The target is a RidA family protein from Myxococcia, possibly a single domain of it.

Target sequence: MQTQYDDWHIAPGLLVGDTLYCSGQIGIGPDGSLSSDPATQFAQAFETVGKILEAAGGGFEDIVEISSFHIDLLDHMETFTKTRAHYIQKPYPAETAVGVAELGIPGALVEIKATAVLQGSQE

Starting nanobody binder, numbered sequentially along the chain: EVQLVESGGGLVQAGGSLRLSCVASGITISGSLLAWYRQPPGNERDWVATIVGDSLRYADSVKGRFTVSRDNAKNTLYLQMNSLEPEDTATYYCWDLNHEIWGQGTLVTVSS

Modelled complex:
């Protein structure tokens, strides 16, 4: 199986001390496909970020900075904002959202990059 | 063949202990973020513990009772489970985040 780590030399998440650096995530679903529905694609991108957070012992509340990179941002802004609200809760992170000319995978509408500071569950 | 294989599950009475192993083949786990998850019967898969480098993290429900460790020479991840309780009953899975691969699971049943 081809992976980001072995084939592209990208760690899905990198923990340095208490700080988790998540690589950018797109909305590829569990079946390996991108939905043509923006809301579904955006939700899946957040779900994938969430899996990285969880694997490190964290959650969305630990995110301190989030950047999103969009195809046709202004057309999708309302949908993205509604989707984001289901995942990003208080305390709110620092945020940037920008439109870009293209993303690295055909059909991708968003790429989400997060940085988290993990609290608490250390031995 | 690339795989993670859990073992060491079984039936144990409350208050008992078990040690789970997760042996990797086809990949090297020494640099990976490695985690244990568990899935109680009829429930979702829950995070249990993580080891990456020298960092250890535990879910609140297992803190003080479970210990995660890694033996790089044996390419093996361990979960030592002490003071087991009936709510620890679940199928336990290992996960290598870097390689994005799950083990097959090993069943732990804790009787009251």
């Amino acid at each position: 199986m081809q992976t980001q780590y072995d084939d592209w030399h990208i760690a899905p998440g990198l923990l340095v001390g208490d700080t988790l650096y998540c690589s950018g995530q797109i909305g590829i679903g569990p079946d390996g496909s991108l939905s043509s529905d923006p809301a579904t694609q955006f939700a899946q991108a957040f779900e994938t970020v969430g899996k990285i957070l969880e694997a490190a012992g964290g959650g969305f509340e630990d995110i301190v900075e989030i950047s999103s990179f969009h195809i046709d941002l202004l057309d999708h802004m309302e949908t993205f904002t509604k989707t984001r609200a289901h995942y990003i809760q208080k305390p709110y992170p620092a945020e940037t959202a920008v439109g870009v000319a293209e993303l690295g995978i055909p059909g991708a509408l968003v790429e989400i990059k997060a940085t988290a500071v993990l609290q608490g569950s250390q031995e | 063949e690339v795989q993670l294989v859990e073992s060491g599950g079984g039936l144990v009475q409350a208050g008992g202990s078990l040690r789970l192993s997760c042996v990797a083949s086809g990949i090297t786990i020494s640099g990976s973020l490695l985690a244990w998850y568990r899935q109680p019967p009829g429930n979702e898969r829950d995070w249990v513990a993580t080891i990456v480098g020298d960092s250890l993290r535990y879910a609140d429900s297992v803190k003080g009772r479970f210990t995660v460790s890694r033996d790089n020479a044996k390419n093996t991840l361990y979960l030592q489970m002490n003071s087991l309780e009936p709510e620890d009953t679940a199928t336990y899975y290992c996960w290598d985040l870097n390689h994005e691969i799950w083990g097959q699971g090993t069943l732990v049943t804790v009787s009251s």

All structures and binding effects here are computed predictions, not laboratory measurements.

## Candidate 1: position 57

Q: The binder's Arg57, in CDR2, forms a salt bridge with target Asp18, hydrogen-bonds to the Gly17 backbone and lies against Leu118 and Ser121. How does Arg57 to Lys compare with the starting design on predicted binding?

A: Far behind it, with no reliable placement on the target. Lysine keeps the charge, so arginine's reach and broad hydrogen-bonding tip probably matter. The starting design remains the incumbent, the best so far.

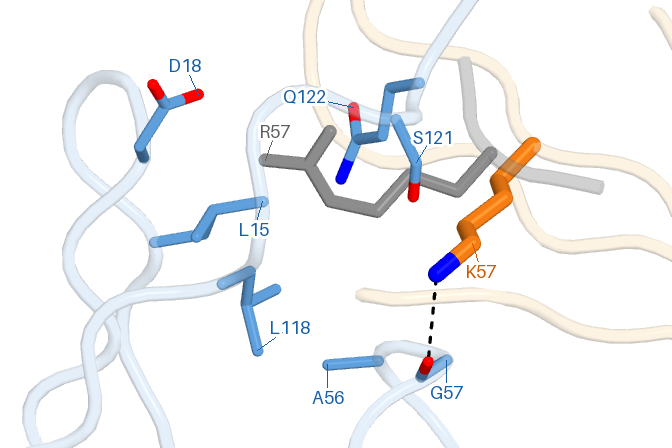
Arg57 to Lys near target Asp18, Leu118 and Ser121, with the old side chain gray, the new one orange and target residues blue. Each close-up shows one of several predicted models, with close polar atoms joined by dashes; the description keeps to bonds found in a majority of the models.

## Candidate 2: positions 31, 56 and 57

Q: The binder's Gly31, in CDR1, grazes target Tyr5, while Leu56 touches Glu123 and shares a backbone hydrogen bond with it. Do you agree that Gly31 to Tyr, Leu56 to Pro and Arg57 to Tyr improve predicted binding?

A: No, it is far worse, and the pose is uncertain. Proline cannot donate a backbone hydrogen bond and tyrosine cannot form a salt bridge, but no substitution is isolated.

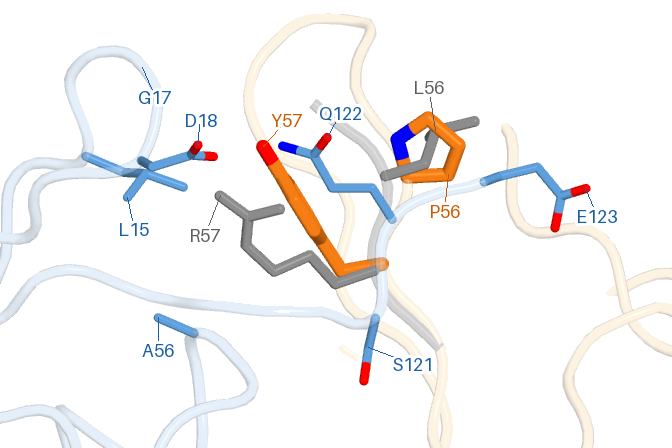
Arg57 to Tyr and Leu56 to Pro, overlaid on the incumbent's pose near target Gly17, Asp18 and Glu123.

## Candidate 3: position 33

Q: The binder's Leu33, in CDR1, rests on Ala55 and Ala56 of a target helix. How does Leu33 to Tyr alter the modelled interaction?

A: It is diminished. Tyrosine adds contacts with target Gly13, Leu20 and Ile52, and hydrogen-bonds to the Ile52 and Ala56 backbones. However, binder Leu97 loses target Ala55, and other neighbours trade contacts. The larger ring may disturb the surrounding fit, and Leu33 stays.

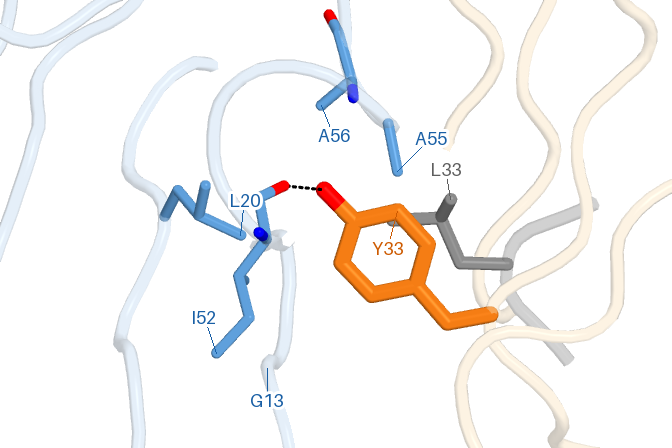
Leu33 to Tyr among target Gly13, Leu20, Ile52, Ala55 and Ala56.

## Candidate 4: position 33

Q: Would the binder be expected to bind better or worse after Leu33 to Thr, at that same pair of target alanines?

A: Much worse, with no dependable pose. Short, polar threonine probably covers the alanines poorly. Together with the tyrosine result, this suggests that leucine's size and shape suit the site.

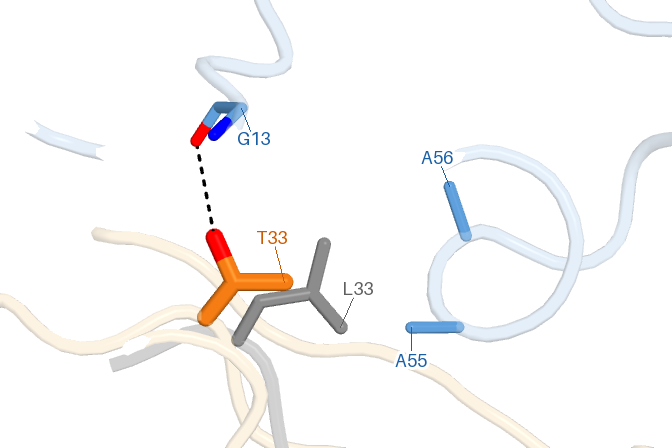
Leu33 to Thr beside target Gly13, Ala55 and Ala56.

## Candidate 5: position 97

Q: The binder's Leu97, in CDR3, nestles against target Pro12, Ile52 and Ala55. Is Leu97 to Val predicted to help or hurt?

A: It hurts badly, leaving the complex uncertain. Valine is also hydrophobic, but it is shorter and branches next to the backbone, so it may not span this nonpolar patch.

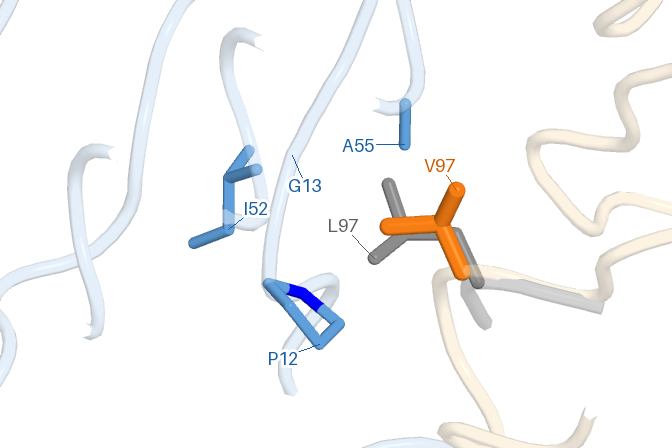
Leu97 to Val near target Pro12, Ile52 and Ala55.

## Candidate 6: positions 31, 33 and 100

Q: The binder's Gly31 skims target Tyr5, Leu33 covers the alanines, and Glu100 in CDR3 touches Pro12. How does Gly31 to Trp with Leu33 to Ile and Glu100 to Leu stack up in the predictions?

A: Far behind the incumbent, without a trustworthy pose. Added bulk, altered branching or lost charge could each be responsible.

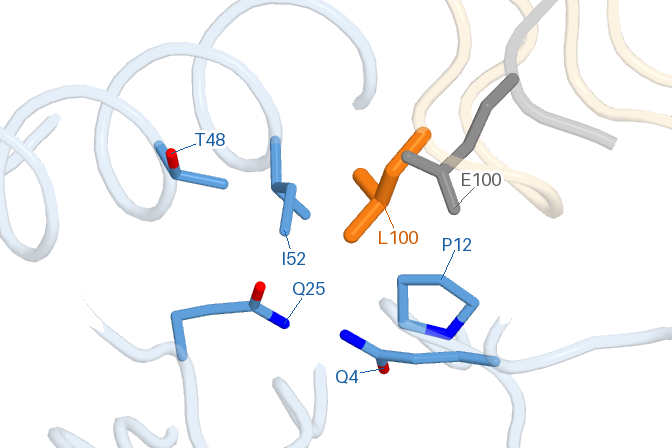
Glu100 to Leu near target Gln4, Pro12 and Gln25.

## Candidate 7: positions 33, 52 and 97

Q: The binder's Val52, in CDR2, contacts target Leu15, while Leu33 and Leu97 share target Ala55. Is it fair to claim that Leu33 to Phe, Val52 to Thr and Leu97 to Arg give a better predicted binder?

A: No, it is much worse and has no settled placement. A charge on Leu97's nonpolar patch is a plausible cause, though the other substitutions may contribute.

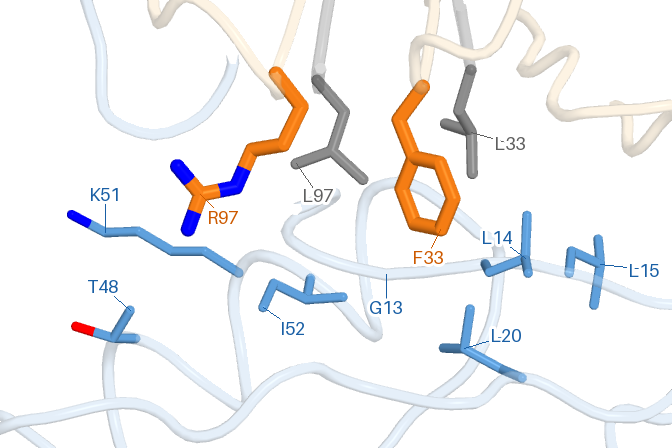
Leu97 to Arg and Leu33 to Phe near target Gly13, Leu20, Lys51 and Ile52.

## Candidate 8: position 50

Q: The binder's Thr50, in CDR2, hydrogen-bonds to the backbone of target Ala55. What does Thr50 to Phe do to the computed interaction?

A: It weakens it greatly, and no credible pose emerges. Phenylalanine lacks the bonding hydroxyl and may crowd the end of the helix.

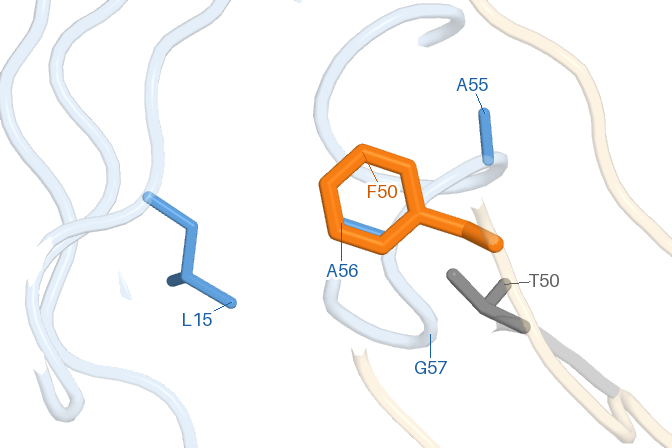
Thr50 to Phe beside target Leu15, Ala55, Ala56 and Gly57.

## Candidate 9: position 30

Q: The binder's Ser30, in CDR1, has no lasting contact with the target. Is predicted binding better or worse after Ser30 to Asp?

A: Better, making this the incumbent. Aspartate makes no steady contact either. Elsewhere, binder Arg57 gains a hydrogen bond to the target's Ala56 backbone, and binder Leu56 loses its packing against target Glu123. Any benefit seems indirect.

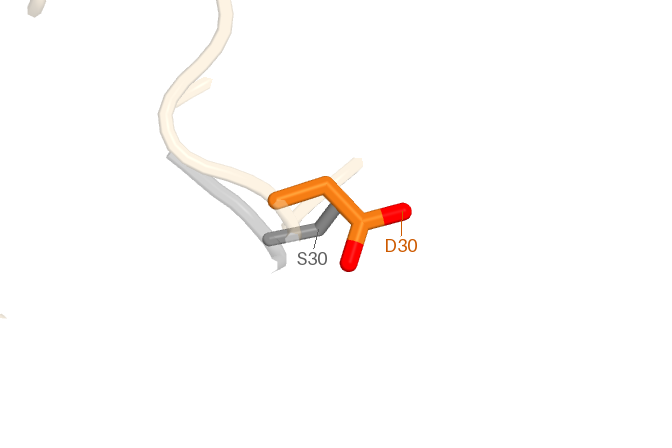
Ser30 to Asp, with no target residue near enough to draw.

## Candidate 10: positions 31, 50 and 100

Q: The binder's Gly31 brushes target Tyr5, Thr50 bonds to the Ala55 backbone and Glu100 meets Pro12. Do Gly31 to Thr, Thr50 to Gly and Glu100 to Leu help or hurt modelled binding?

A: They hurt greatly, and the pose is unreliable. Glycine, like phenylalanine, removes Thr50's hydroxyl, which may matter, but the three effects cannot be separated.

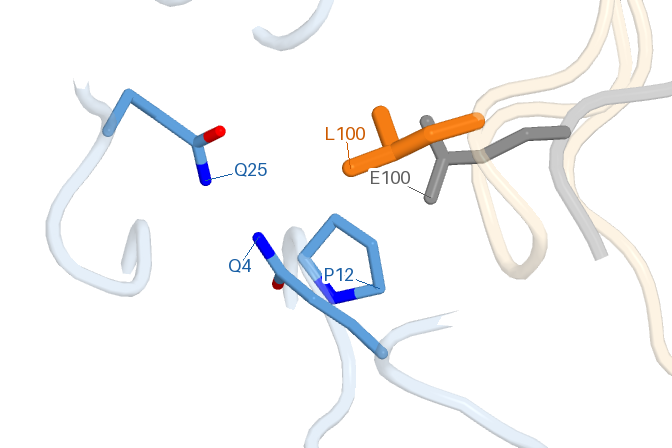
Glu100 to Leu in the vicinity of target Gln4, Pro12 and Gln25.

## Candidate 11: position 55

Q: The binder's Ser55, in CDR2, makes only glancing contact with target Gln122. Where does Ser55 to Asp stand against the incumbent on predicted binding?

A: Far ahead, so it takes over. The contacts do not explain why: the aspartate sits near the like-charged target Asp18, and binder Arg57 loses its bond to target Ala56.

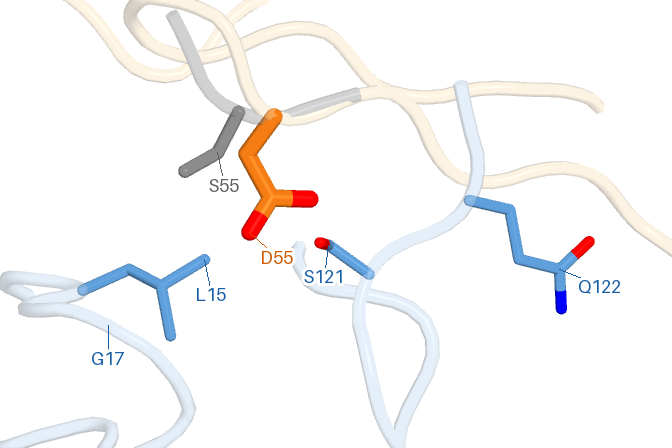
Ser55 to Asp near target Leu15, Gly17, Ser121 and Gln122.

## Candidate 12: position 55

Q: The binder's Asp55 now lies close to the negative charge of target Asp18. Would you agree that Asp55 to Trp makes a better binder in the model?

A: No, it is far worse, and Asp55 stays. Tryptophan leans on target Ser121, and removing the like-charge pairing is evidently not enough. The large ring may find too little support in this orientation.

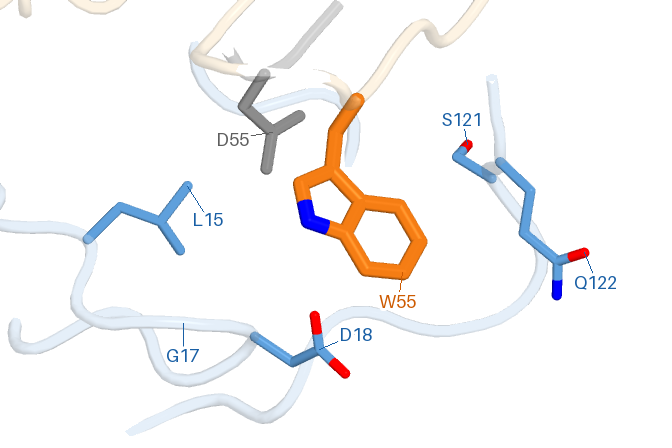
Asp55 to Trp near target Gly17, Asp18 and Ser121.

## Candidate 13: positions 33, 56 and 98

Q: The binder's Leu33 covers the target alanines, Leu56 touches Glu123 and bonds backbone to backbone with Gln122, and Asn98 in CDR3 lies against Tyr5 and hydrogen-bonds to it. How do Leu33 to Met, Leu56 to His and Asn98 to Met change the predicted interaction?

A: It is much diminished. Met33 keeps both target alanines, His56 keeps Glu123, and Met98 touches Tyr5 and Ala11. The hydrogen bonds from binder positions 56 and 98 both disappear, which may explain the drop.

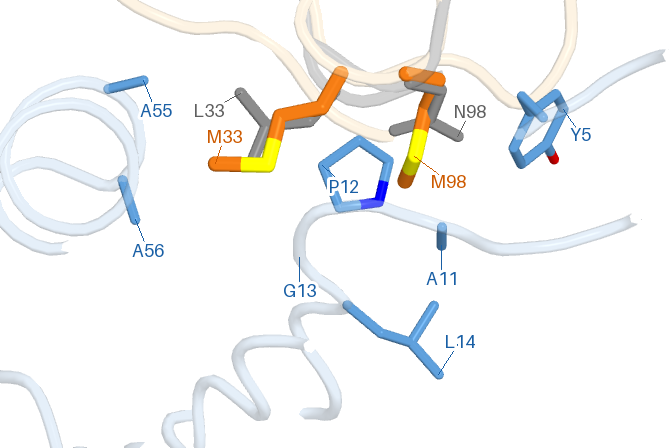
Asn98 to Met and Leu33 to Met near target Tyr5, Ala11, Ala55 and Ala56.

## Candidate 14: positions 52, 55 and 99

Q: The binder's Val52 touches target Leu15 and Asp55 sits near Asp18. His99, in CDR3, contacts target Thr3 and Tyr5 and hydrogen-bonds to Asp6. Is binding expected to be better or worse after Val52 to Asn, Asp55 to Trp and His99 to Arg?

A: Better, and all three carry forward. Asn52 keeps target Leu15 and adds a hydrogen bond to its backbone, Trp55 lies along Leu15, Val16 and Gly17, and Arg99 forms a salt bridge with Asp6. These gains seem to outweigh binder Tyr37 losing a hydrogen bond to target Glu54 and binder Arg57 losing its salt bridge. Tryptophan alone fared poorly, so its effect apparently depends on the accompanying substitutions.

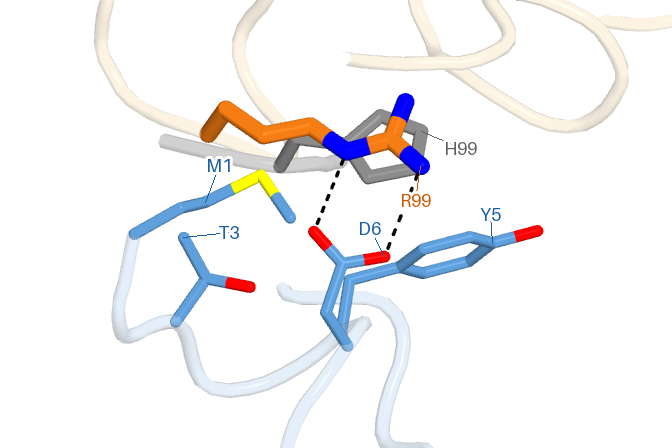
His99 to Arg near target Met1, Thr3, Tyr5 and Asp6.

## Candidate 15: position 98

Q: The binder's Asn98 now rests against target Tyr5 and Pro12. Does the model expect Asn98 to Val to help or hurt?

A: It hurts severely, with no convincing pose. The methionine candidate also did poorly, so asparagine's polar amide or its influence on loop shape may be important.

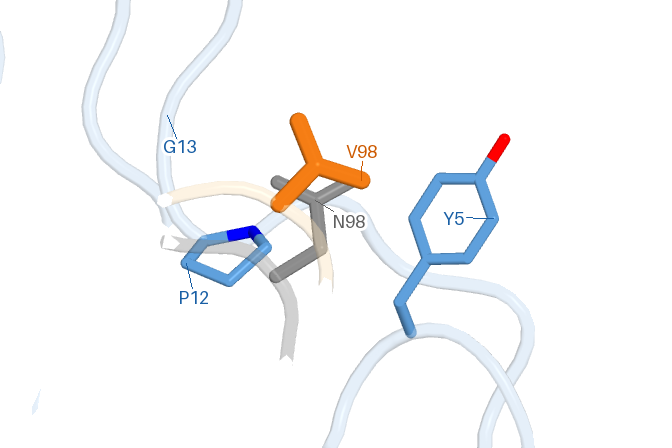
Asn98 to Val beside target Tyr5, Pro12 and Gly13.

## Candidate 16: positions 54, 56 and 100

Q: In the incumbent, the binder's Asp54, Leu56 and Glu100 have no persistent target contacts. How does Asp54 to Gly with Leu56 to Gln and Glu100 to Asp compare on predicted binding?

A: It comes out ahead and becomes the incumbent. Gly54 and Gln56 still lack steady contacts, but Asp100 forms a salt bridge with target Lys51. Binder Trp95 also meets target Lys51 and Ala55, while the framework's Tyr37 loses its Glu54 packing and Ala55 backbone bond. The new charge pair is a plausible contributor, though it is never tested alone.

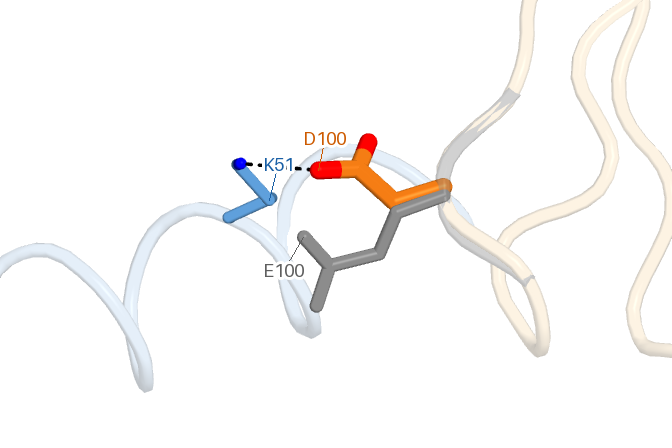
Glu100 to Asp beside target Lys51.

## Candidate 17: positions 52, 55 and 99

Q: The binder's Asn52 bonds to the target's Leu15 backbone, Trp55 covers Leu15 through Gly17, and Arg99 pairs with Asp6 while touching Met1, Thr3 and Tyr5. Do you agree that Asn52 to Ser, Trp55 to Thr and Arg99 to His strengthen predicted binding?

A: No, it weakens, and the incumbent stands. Ser52 touches target Leu15 without the hydrogen bond. Thr55 gains a bond to the target's Gly17 backbone but loses Val16, and His99 has only a hydrogen bond to Asp6. The reduced coverage and lost salt bridge probably both count.

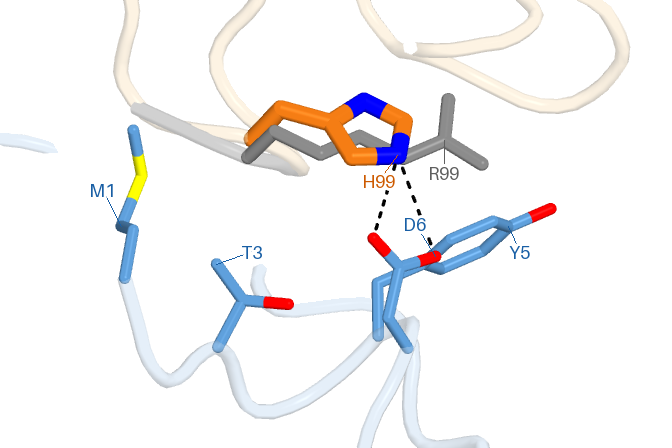
Arg99 to His near target Met1, Thr3, Tyr5 and Asp6.

## The overall best design

Candidate 16 is the best, with a confidently modelled interface and far better predicted binding than the start. It carries Ser30 to Asp, Val52 to Asn, Asp54 to Gly, Ser55 to Trp, Leu56 to Gln, His99 to Arg and Glu100 to Asp.

Final sequence: EVQLVESGGGLVQAGGSLRLSCVASGITIDGSLLAWYRQPPGNERDWVATINGGWQRYADSVKGRFTVSRDNAKNTLYLQMNSLEPEDTATYYCWDLNRDIWGQGTLVTVSS

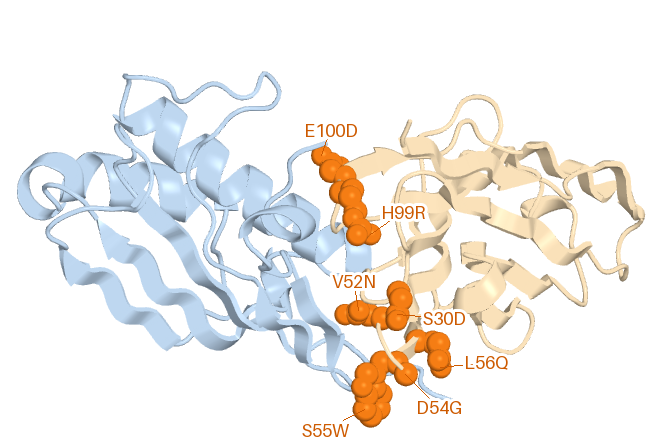
The whole final complex, with the target pale blue, the binder pale orange and side chains that differ from the start as orange spheres.

## What this target wants from a binder

The predictions favor leucines at binder positions 33 and 97, covering the nonpolar surface around target Pro12, Ile52 and Ala55. Around them, they favor side chains that hydrogen-bond to the target backbone: Thr50 to Ala55, Asn52 to Leu15, and Arg57 to Ala56 and Gln119. Binder Asn98 is preferred against target Tyr5 and Pro12.

Complementary charges also appear useful, with binder Arg99 at target Asp6 and binder Asp100 at target Lys51, although each arrives in a group of substitutions, as does Asn52. Binder Trp55 suits target Leu15 through Gly17 when accompanied by Asn52 and Arg99, and without them aspartate does much better. Binder Asp30 helps without a steady contact.

The predictions argue against shortening either leucine, and against tyrosine at binder position 33, phenylalanine at 50, lysine at 57 or valine at 98. Even chemically similar replacements can be costly here, and extra contacts alone do not ensure better modelled binding.